Mutational analysis of an antibody Fv against archaeal Cas2

The surface covered by the antibody on the archaeal CRISPR-associated endoribonuclease Cas2 comprised an arginine-rich helix, the adjoining loop with its aromatic side chains, and part of the C-terminal tail. All structures and binding outcomes described here were computed rather than measured.

Target sequence: MRLAITYDVSDDGNRRQVYQTLQRYGAWRQFSVFEVDITKAERVELENELEAKIEPNDGDRVRIYRLCKACQDKTTNLGMEPPDEQSNVL

Starting antibody: VH: EVQLVQSGAEVKKPGASVKVSCKASGYTFTDYTMHWVRQAPGQGLEWIGGIVPRIGQRIYRRKFQGRVTMTADTSTSTVYMELSSLRSEDTAVYYCARNDYHNLLYWGQGTLVTVSS VL: DVQVTQSPSSLSASVGDRVTITCRSSQSLQSSYGENLLSWYLHKPGKAPQLLIYEASNRASGVPDRFSGSGSGTDFTLTISSLQPEDFATYYCMQGIQTPLTFGQGTKVEIK

Predicted structure:
């Protein structure tokens, strides 16, 4: 399943651990944004690891957006470059 | 002691392909993205792309899309970069580099690829 | 893509000199937490690049105190306070805020 994962983690140490955890499962795109393509079992593992690294009482947040198969090709990239033609990346 | 050990120098003709290897040791191979960076003679450093060894997800710079393929073998802790349809301007030293927090802390020793008639 | 531009492209200096290299980014490299995601690398022919400075101002492990980094947002500086014989090399900045990762064109520091 394709996921877009965003995080907001204010503690420098915890933010590095969240980044470290996410890079095991997918590629970072821009600051605080990862895109992953993982199995259901891998998603459960990832959620458990992320939960251990954040402090919700300090305002830490992780949001996980699931992209359906039909929706994945509809992603638009806006900014300094035109949309990338790369398959299965960026 | 993290180490990235690359395969030896290669000489290729235009239109051929090359496959460079990067064997990792001293850390958990599947925990880190691996990048590839090259330097052509008299030029600066150029990022080619990266691979996530745990799941095989790849990110390629647009100019290399369609000519580059990155793979990972978790049983040998080795990443491969294959570049096809070689041109003389692909002559460069190719480096693997491990992703750290928004930087590249550990690098391989480099692999010279020479493309000549 | 984020572009980074170094100045100067090359310089000549003597052992003991203070050397300053600048890097300018086409957009801010500062995160929403105030991190400046710029790194500096030293590169010698036949050797792997070596990380010197990360997050604009932090020295990597084992990097001598004569190397310092400063700047924020779009403008960054690498300073070598007293140039040593082993410091004659090419220096690169790299932006790490987004992919593709992009490097400055390099600054070659040569012996005078």
């Amino acid at each position: 399943m394709r996921l877009a994962i965003t995080y907001d983690v204010s503690d420098d140490g915890n933010r590095r651990q969240v980044y470290q955890t996410l890079q095991r499962y997918g590629a970072w795109r821009q600051f605080s944004v990862f895109e992953v393509d993982i199995t259901k079992a891998e998603r459960v593992e990832l959620e458990n690891e992320l939960e251990a690294k954040i402090e919700p009482n300090d305002g830490d947040r992780v949001r996980i957006y699931r992209l359906c198969k039909a929706c994945q090709d509809k992603t638009t990239n806006l900014g300094m470059e035109p949309p990338d033609e790369q398959s299965n990346v960026l | 002691e993290v180490q990235l050990v690359q395969s030896g120098a290669e000489v290729k003709k235009p239109g051929a392909s090359v496959k460079v290897s990067c064997k990792a040791s001293g850390y958990t191979f599947t925990d880190y993205t691996m990048h590839w960076v090259r330097q052509a003679p008299g030029q600066g450093l150029e990022w080619i792309g990266g691979i996530v060894p745990r799941i095989g997800q790849r990110i390629y710079r647009r100019k290399f899309q369609g000519r580059v393929t990155m793979t990972a073998d978790t049983s040998t802790s080795t990443v491969y970069m294959e570049l096809s349809s070689l041109r003389s301007e692909d002559t460069a030293v190719y480096y693997c580099a491990r992703n750290d927090y928004h930087n590249l802390l550990y690098w391989g020793q480099g692999t010279l690829v020479t493309v000549s008639s | 893509d984020v572009q980074v531009t170094q100045s100067p492209s090359s310089l000549s200096a003597s052992v003991g000199d203070r050397v300053t290299i600048t890097c300018r980014s086409s957009q801010s490299l500062q995160s929403s937490y105030g991190e400046n995601l710029l790194s500096w690398y030293l590169h010698k022919p036949g050797k792997a690049p070596q990380l010197l400075i990360y997050e604009a101002s932090n020295r990597a492990s084992g990097v001598p105190d004569r190397f310092s980094g400063s700047g924020s947002g779009t403008d960054f500086t690498l300073t070598i306070s007293s140039l040593q014989p082993e410091d004659f090399a090419t220096y690169y900045c790299m932006q790490g805020i987004q992919t593709p990762l992009t490097f400055g064109q390099g600054t070659k520091v040569e012996i005078k």

Numbering is sequential along each chain. Antibody residues are marked heavy-chain or light-chain, and the starting antibody served as the first lead.

The first mutant carried heavy-chain R54D/I59W/Y101E. The original arginine formed a salt bridge with target Glu45, the isoleucine lay against target Ala27 and Leu90, and the tyrosine contacted target Arg15, Arg16 and Tyr19. Computed against the current lead, the combination was negative for binding. Heavy-chain Asp54 made no stable contact, Trp59 met target Ala27 and Val89, and Glu101 paired with target Arg16 but left Tyr19. The lost contacts probably outweighed the new ones.

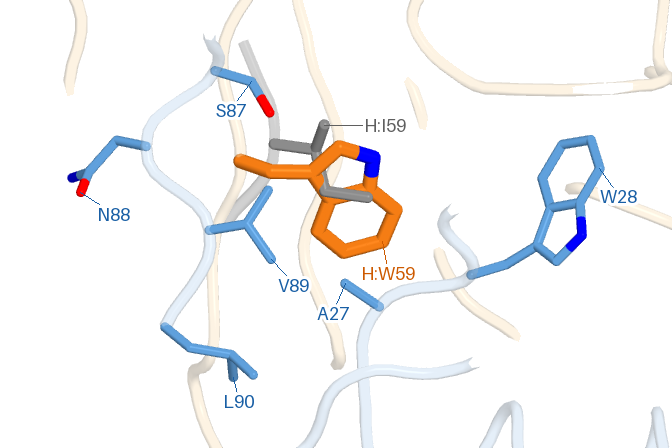
Heavy-chain I59W, with the old side chain in gray, the new one in orange, and target residues including Ala27, Val89 and Leu90 in blue. Here and below, any dashes link polar atoms that lie close in one sampled model; the text follows the consensus of the predictions, so the two can differ.

Heavy-chain Y101E was next combined with light-chain E55W, replacing the tyrosine on the target helix and a glutamate paired with target Arg16. This appeared to leave predicted affinity far lower. Heavy-chain Glu101 formed its own salt bridge to that arginine, but light-chain Trp55 found no lasting partner. The relocated charge apparently could not replace the original ring and ion pair.

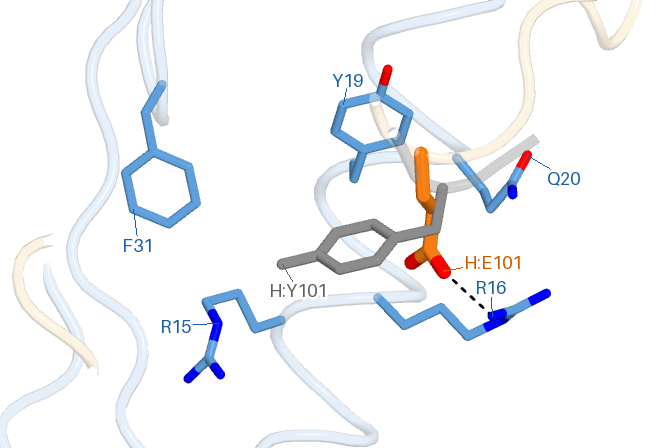
Heavy-chain Y101E beside target Arg15, Arg16 and Tyr19.

Light-chain T99M replaced a threonine that rested on target Trp28 and hydrogen-bonded to the Arg29 backbone. Introducing it raised predicted affinity, and the mutant became the current lead. Methionine gave up the side-chain hydrogen bond, kept the backbone pairing and packed against both residues, suggesting that broader nonpolar contact paid off in this background.

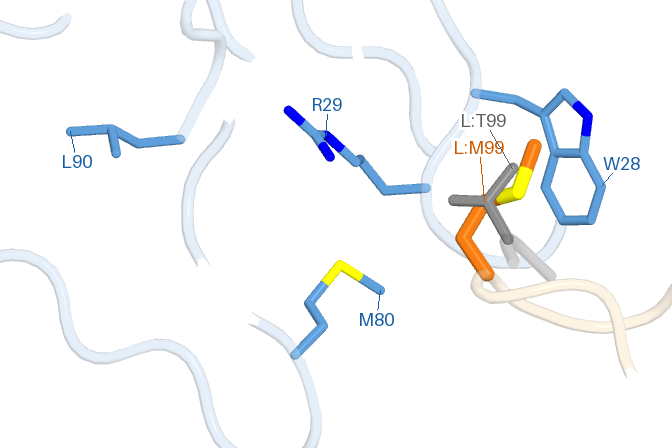
Light-chain T99M with target Trp28, Arg29, Met80 and Leu90.

Heavy-chain T30W/D31Q was tested with light-chain M99V. The threonine only grazed target Arg24, the aspartate formed a salt bridge with it, and the methionine covered target Trp28 and Arg29. Applied to the current lead, these mutations disfavored modelled binding. Both new heavy-chain residues touched target Arg24 without balancing its charge, and light-chain Val99 fell short of target Trp28. Either loss could have been responsible.

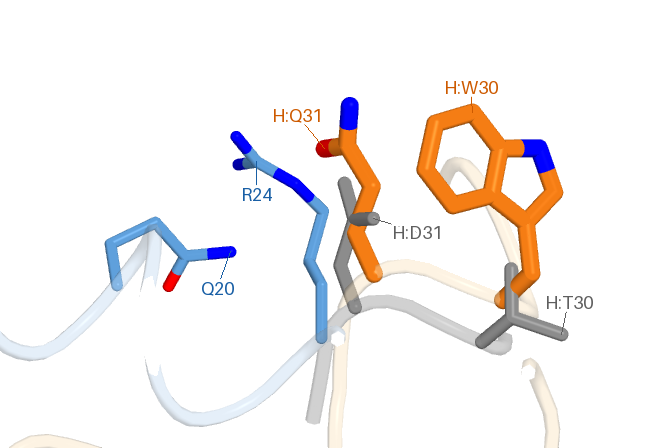
Heavy-chain T30W/D31Q near target Gln20 and Arg24.

Heavy-chain Y32V/I59R altered a tyrosine lying on target Gln20 and Gln23 and an isoleucine now in marginal contact with target Ala27 and Arg29. Overall, the pair pushed predicted binding downward. Valine retained little of the ring's contact, while arginine paired with target Glu35 but approached Arg2 and Arg29. Reduced packing and charge repulsion were both plausible causes.

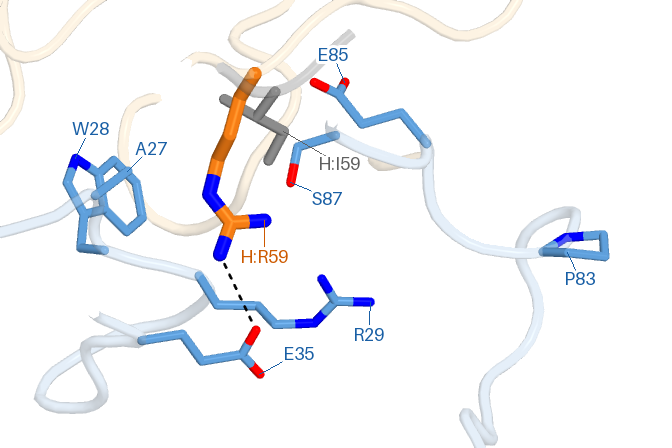
Heavy-chain I59R among target Ala27, Arg29 and Glu35.

Light-chain Q98E changed a glutamine resting against target Gln30. Bearing this mutation, the antibody was predicted to bind with about the same strength, and the current lead was retained. The similarly sized glutamate kept the contact and gained no salt bridge, which may explain why its charge mattered little.

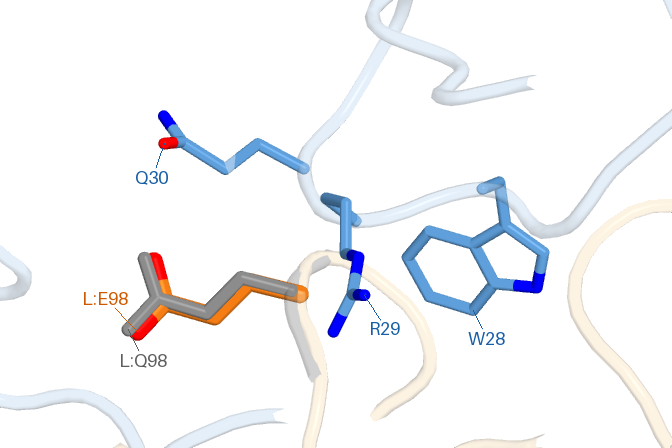
Light-chain Q98E alongside target Trp28, Arg29 and Gln30.

Heavy-chain V52T and light-chain G96W replaced a valine on target Gly26 and Ala27 and a glycine at the edge of target Trp28. Relative to the current lead, the computed outcome was strongly negative. The threonine contacted target Arg24 instead, and the new tryptophan lay against target Trp28, but hydrogen bonds to target Tyr19 and Phe31 disappeared elsewhere. Added bulk or altered polarity may have displaced neighboring loops.

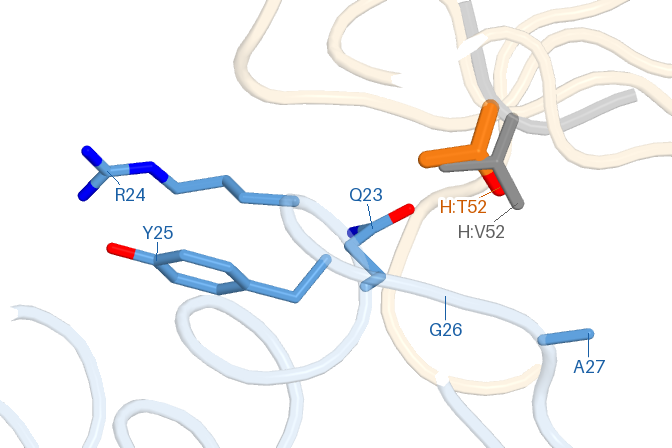
Heavy-chain V52T facing target Arg24, Gly26 and Ala27.

Heavy-chain I55T shortened a side chain touching target Tyr25 and Ile38. It seemed to leave predicted affinity roughly where it was, so the current lead stood. Threonine reached only target Tyr25, implying that the Ile38 contact contributed little.

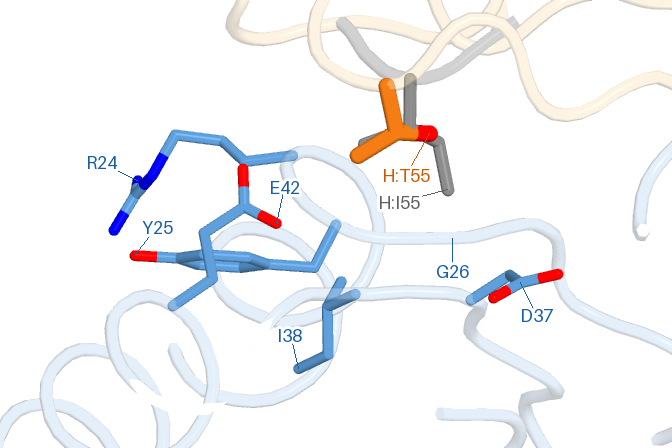
Heavy-chain I55T near target Tyr25 and Ile38.

Heavy-chain R54Y/Y101E removed an arginine now paired with target Glu42 and Glu45, together with the tyrosine on target Arg15, Arg16 and Tyr19. Introducing both lowered predicted affinity sharply. Heavy-chain Tyr54 offered a hydrogen bond to target Glu45 in place of the salt bridges. Heavy-chain Glu101 paired with target Arg16, but light-chain Glu35 lost that same partner, so overall charge complementarity probably declined.

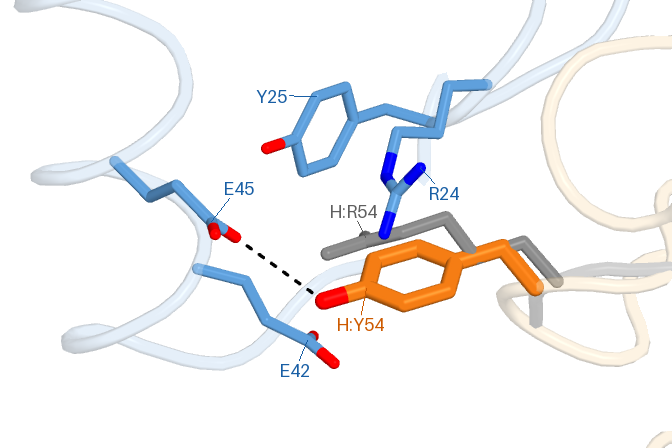
Heavy-chain R54Y with target Arg24, Tyr25, Glu42 and Glu45.

Heavy-chain D31Y/R54T/R58N replaced the aspartate paired with target Arg24, the arginine paired with target Glu42 and Glu45, and an arginine hydrogen-bonded to target Ser87. Applied to the current lead, the set disfavored computed binding. Heavy-chain Tyr31 and Thr54 still contacted target Arg24, but the salt bridges were gone, and heavy-chain Asn58 had no consistent partner. The missing charge pairs were a likely cause.

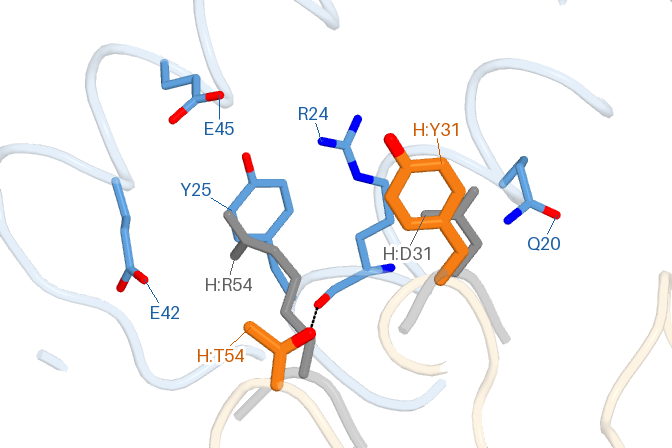
Heavy-chain D31Y/R54T beside target Gln20, Arg24, Glu42 and Glu45.

Heavy-chain V52H/I59W enlarged the valine over target Gly26 and Ala27 and the isoleucine skirting target Ala27 and Arg29. In sum, this pushed predicted binding steeply downward. Histidine hydrogen-bonded to the target backbone at Gln23 and Arg24, and tryptophan met target Ala27, but heavy-chain Arg54 and Ile55 lost their packing against target Arg24 and Tyr25, respectively. The larger rings may have prevented the loop from seating closely.

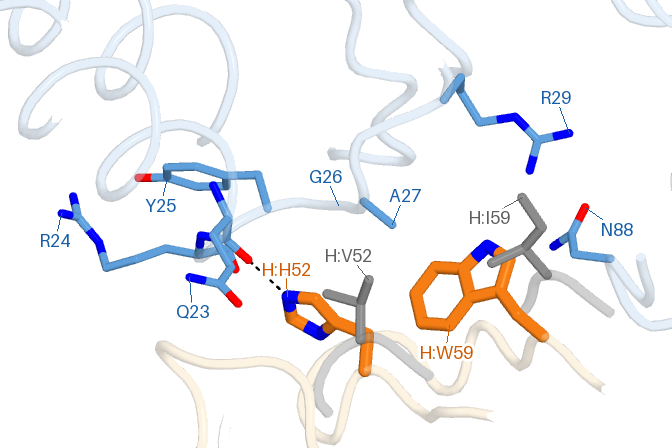
Heavy-chain V52H/I59W around target Gln23, Arg24, Gly26 and Ala27.

Heavy-chain T33E/R58H was combined with light-chain S32F. The threonine bonded through its backbone to target Gln23, the arginine held target Ser87, and the serine brushed target Phe31. With these mutations, the antibody was expected to bind less strongly. Glutamate added packing and a hydrogen bond to the target Trp28 backbone, whereas histidine and phenylalanine made only glancing contacts. Burying an unpaired charge or releasing target Ser87 may have outweighed those gains.

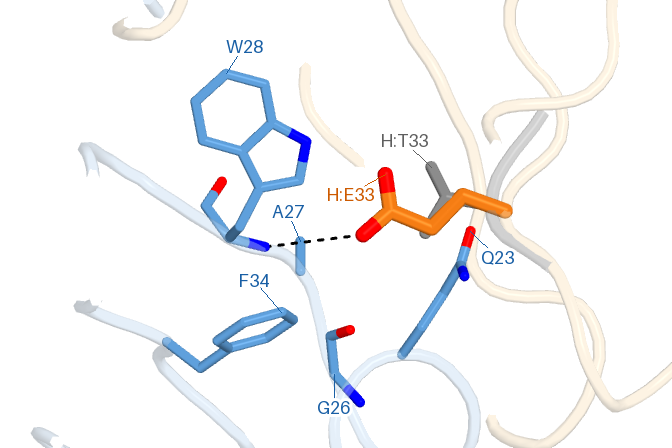
Heavy-chain T33E next to target Gln23, Ala27 and Trp28.

Heavy-chain I55T was then joined by light-chain S31N/L37F. The isoleucine contacted target Tyr25 and Ile38, and both light-chain residues lay against target Phe31. The computed outcome was essentially flat, leaving the current lead in place. Threonine again kept target Tyr25, while asparagine and phenylalanine both stayed on target Phe31, suggesting some tolerance at these positions.

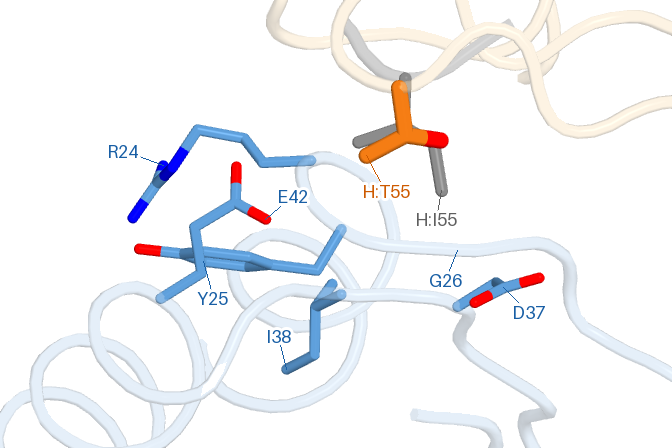
Heavy-chain I55T with target Tyr25, Gly26 and Ile38.

Heavy-chain T33I and light-chain Q98E changed the threonine whose backbone bonded to target Gln23 and the glutamine on target Gln30. Together they appeared to leave predicted affinity higher, and both entered the current lead. Isoleucine preserved the backbone bond and added packing against target Gln23 and Ala27, while glutamate touched the target only lightly. Since light-chain Q98E alone had been neutral, the isoleucine was the likelier source of the gain, perhaps by filling space without burying a charge.

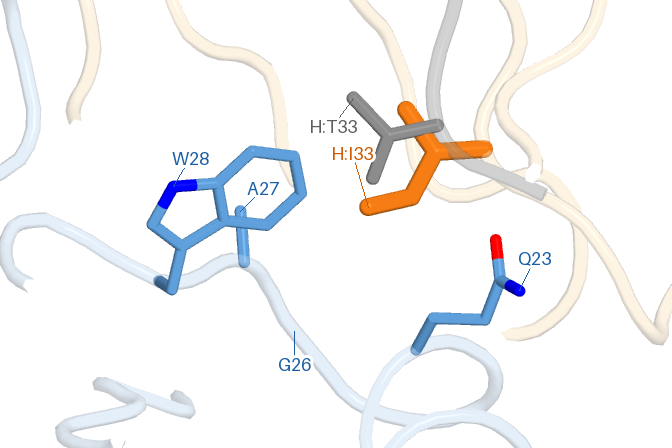
Heavy-chain T33I amid target Gln23, Gly26, Ala27 and Trp28.

Heavy-chain I55T was also tested with light-chain L37F/M99T. The isoleucine touched target Tyr25 and Ile38, the leucine target Phe31, and the methionine now lay on target Ala27, Trp28 and Leu90. Introducing the three raised predicted affinity, and all were carried forward. Heavy-chain Thr55 kept target Tyr25, light-chain Phe37 kept target Phe31, and the restored light-chain Thr99 hydrogen-bonded to the backbone of target Trp28, a residue that heavy-chain Ile33 now also reached. The preference at light-chain position 99 may therefore have depended on its surroundings, although no single mutation could be credited.

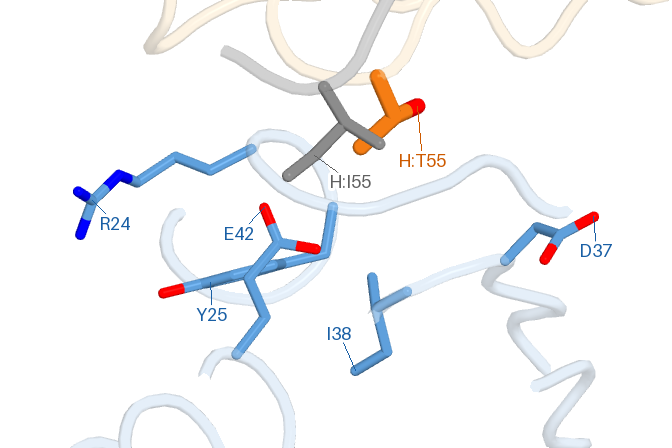
Heavy-chain I55T beside target Tyr25, Ile38 and Glu42.

This mutant was the best overall and was predicted to bind far better than the starting antibody, with a confidently modelled interface. Its net mutations were heavy-chain T33I/I55T and light-chain L37F/Q98E.

Final antibody: VH: EVQLVQSGAEVKKPGASVKVSCKASGYTFTDYIMHWVRQAPGQGLEWIGGIVPRTGQRIYRRKFQGRVTMTADTSTSTVYMELSSLRSEDTAVYYCARNDYHNLLYWGQGTLVTVSS VL: DVQVTQSPSSLSASVGDRVTITCRSSQSLQSSYGENFLSWYLHKPGKAPQLLIYEASNRASGVPDRFSGSGSGTDFTLTISSLQPEDFATYYCMQGIETPLTFGQGTKVEIK

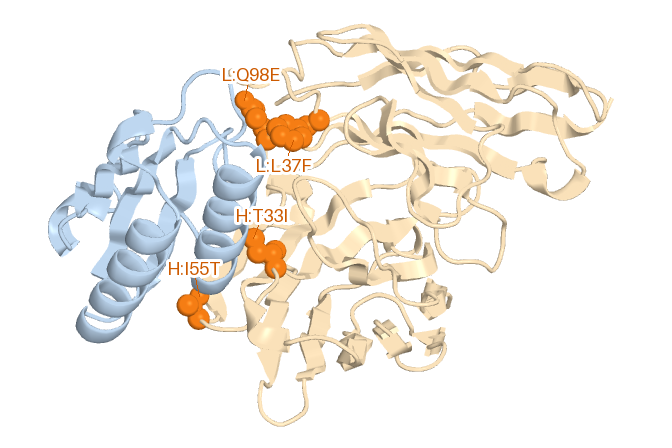
The final complex, with the target in pale blue, the antibody in pale orange, and side chains that differ from the start as orange spheres.

Taken together, the predictions favored complementary charges around a closely packed center. Heavy-chain Asp31 and Arg54 paired with target Arg24 and Glu45, and light-chain Glu35 and Glu55 with target Arg15 and Arg16. Heavy-chain Tyr32, Tyr101 and His102 laid aromatic rings along the target helix, while light-chain Tyr33 and Phe37 covered target Phe31. Over the target loop from Gly26 to Arg29, the models preferred compact hydrophobic residues at heavy-chain positions 33, 52 and 59, and a threonine or methionine at light-chain position 99 that both paired with the backbone and reached target Trp28. Heavy-chain position 55 and light-chain position 98 tolerated the changes tried. The predictions disfavored mutants that removed the salt bridges, replaced the heavy-chain tyrosines on the helix, or brought large rings or charges to the compact positions, although these liabilities were seen only in combinations of mutations.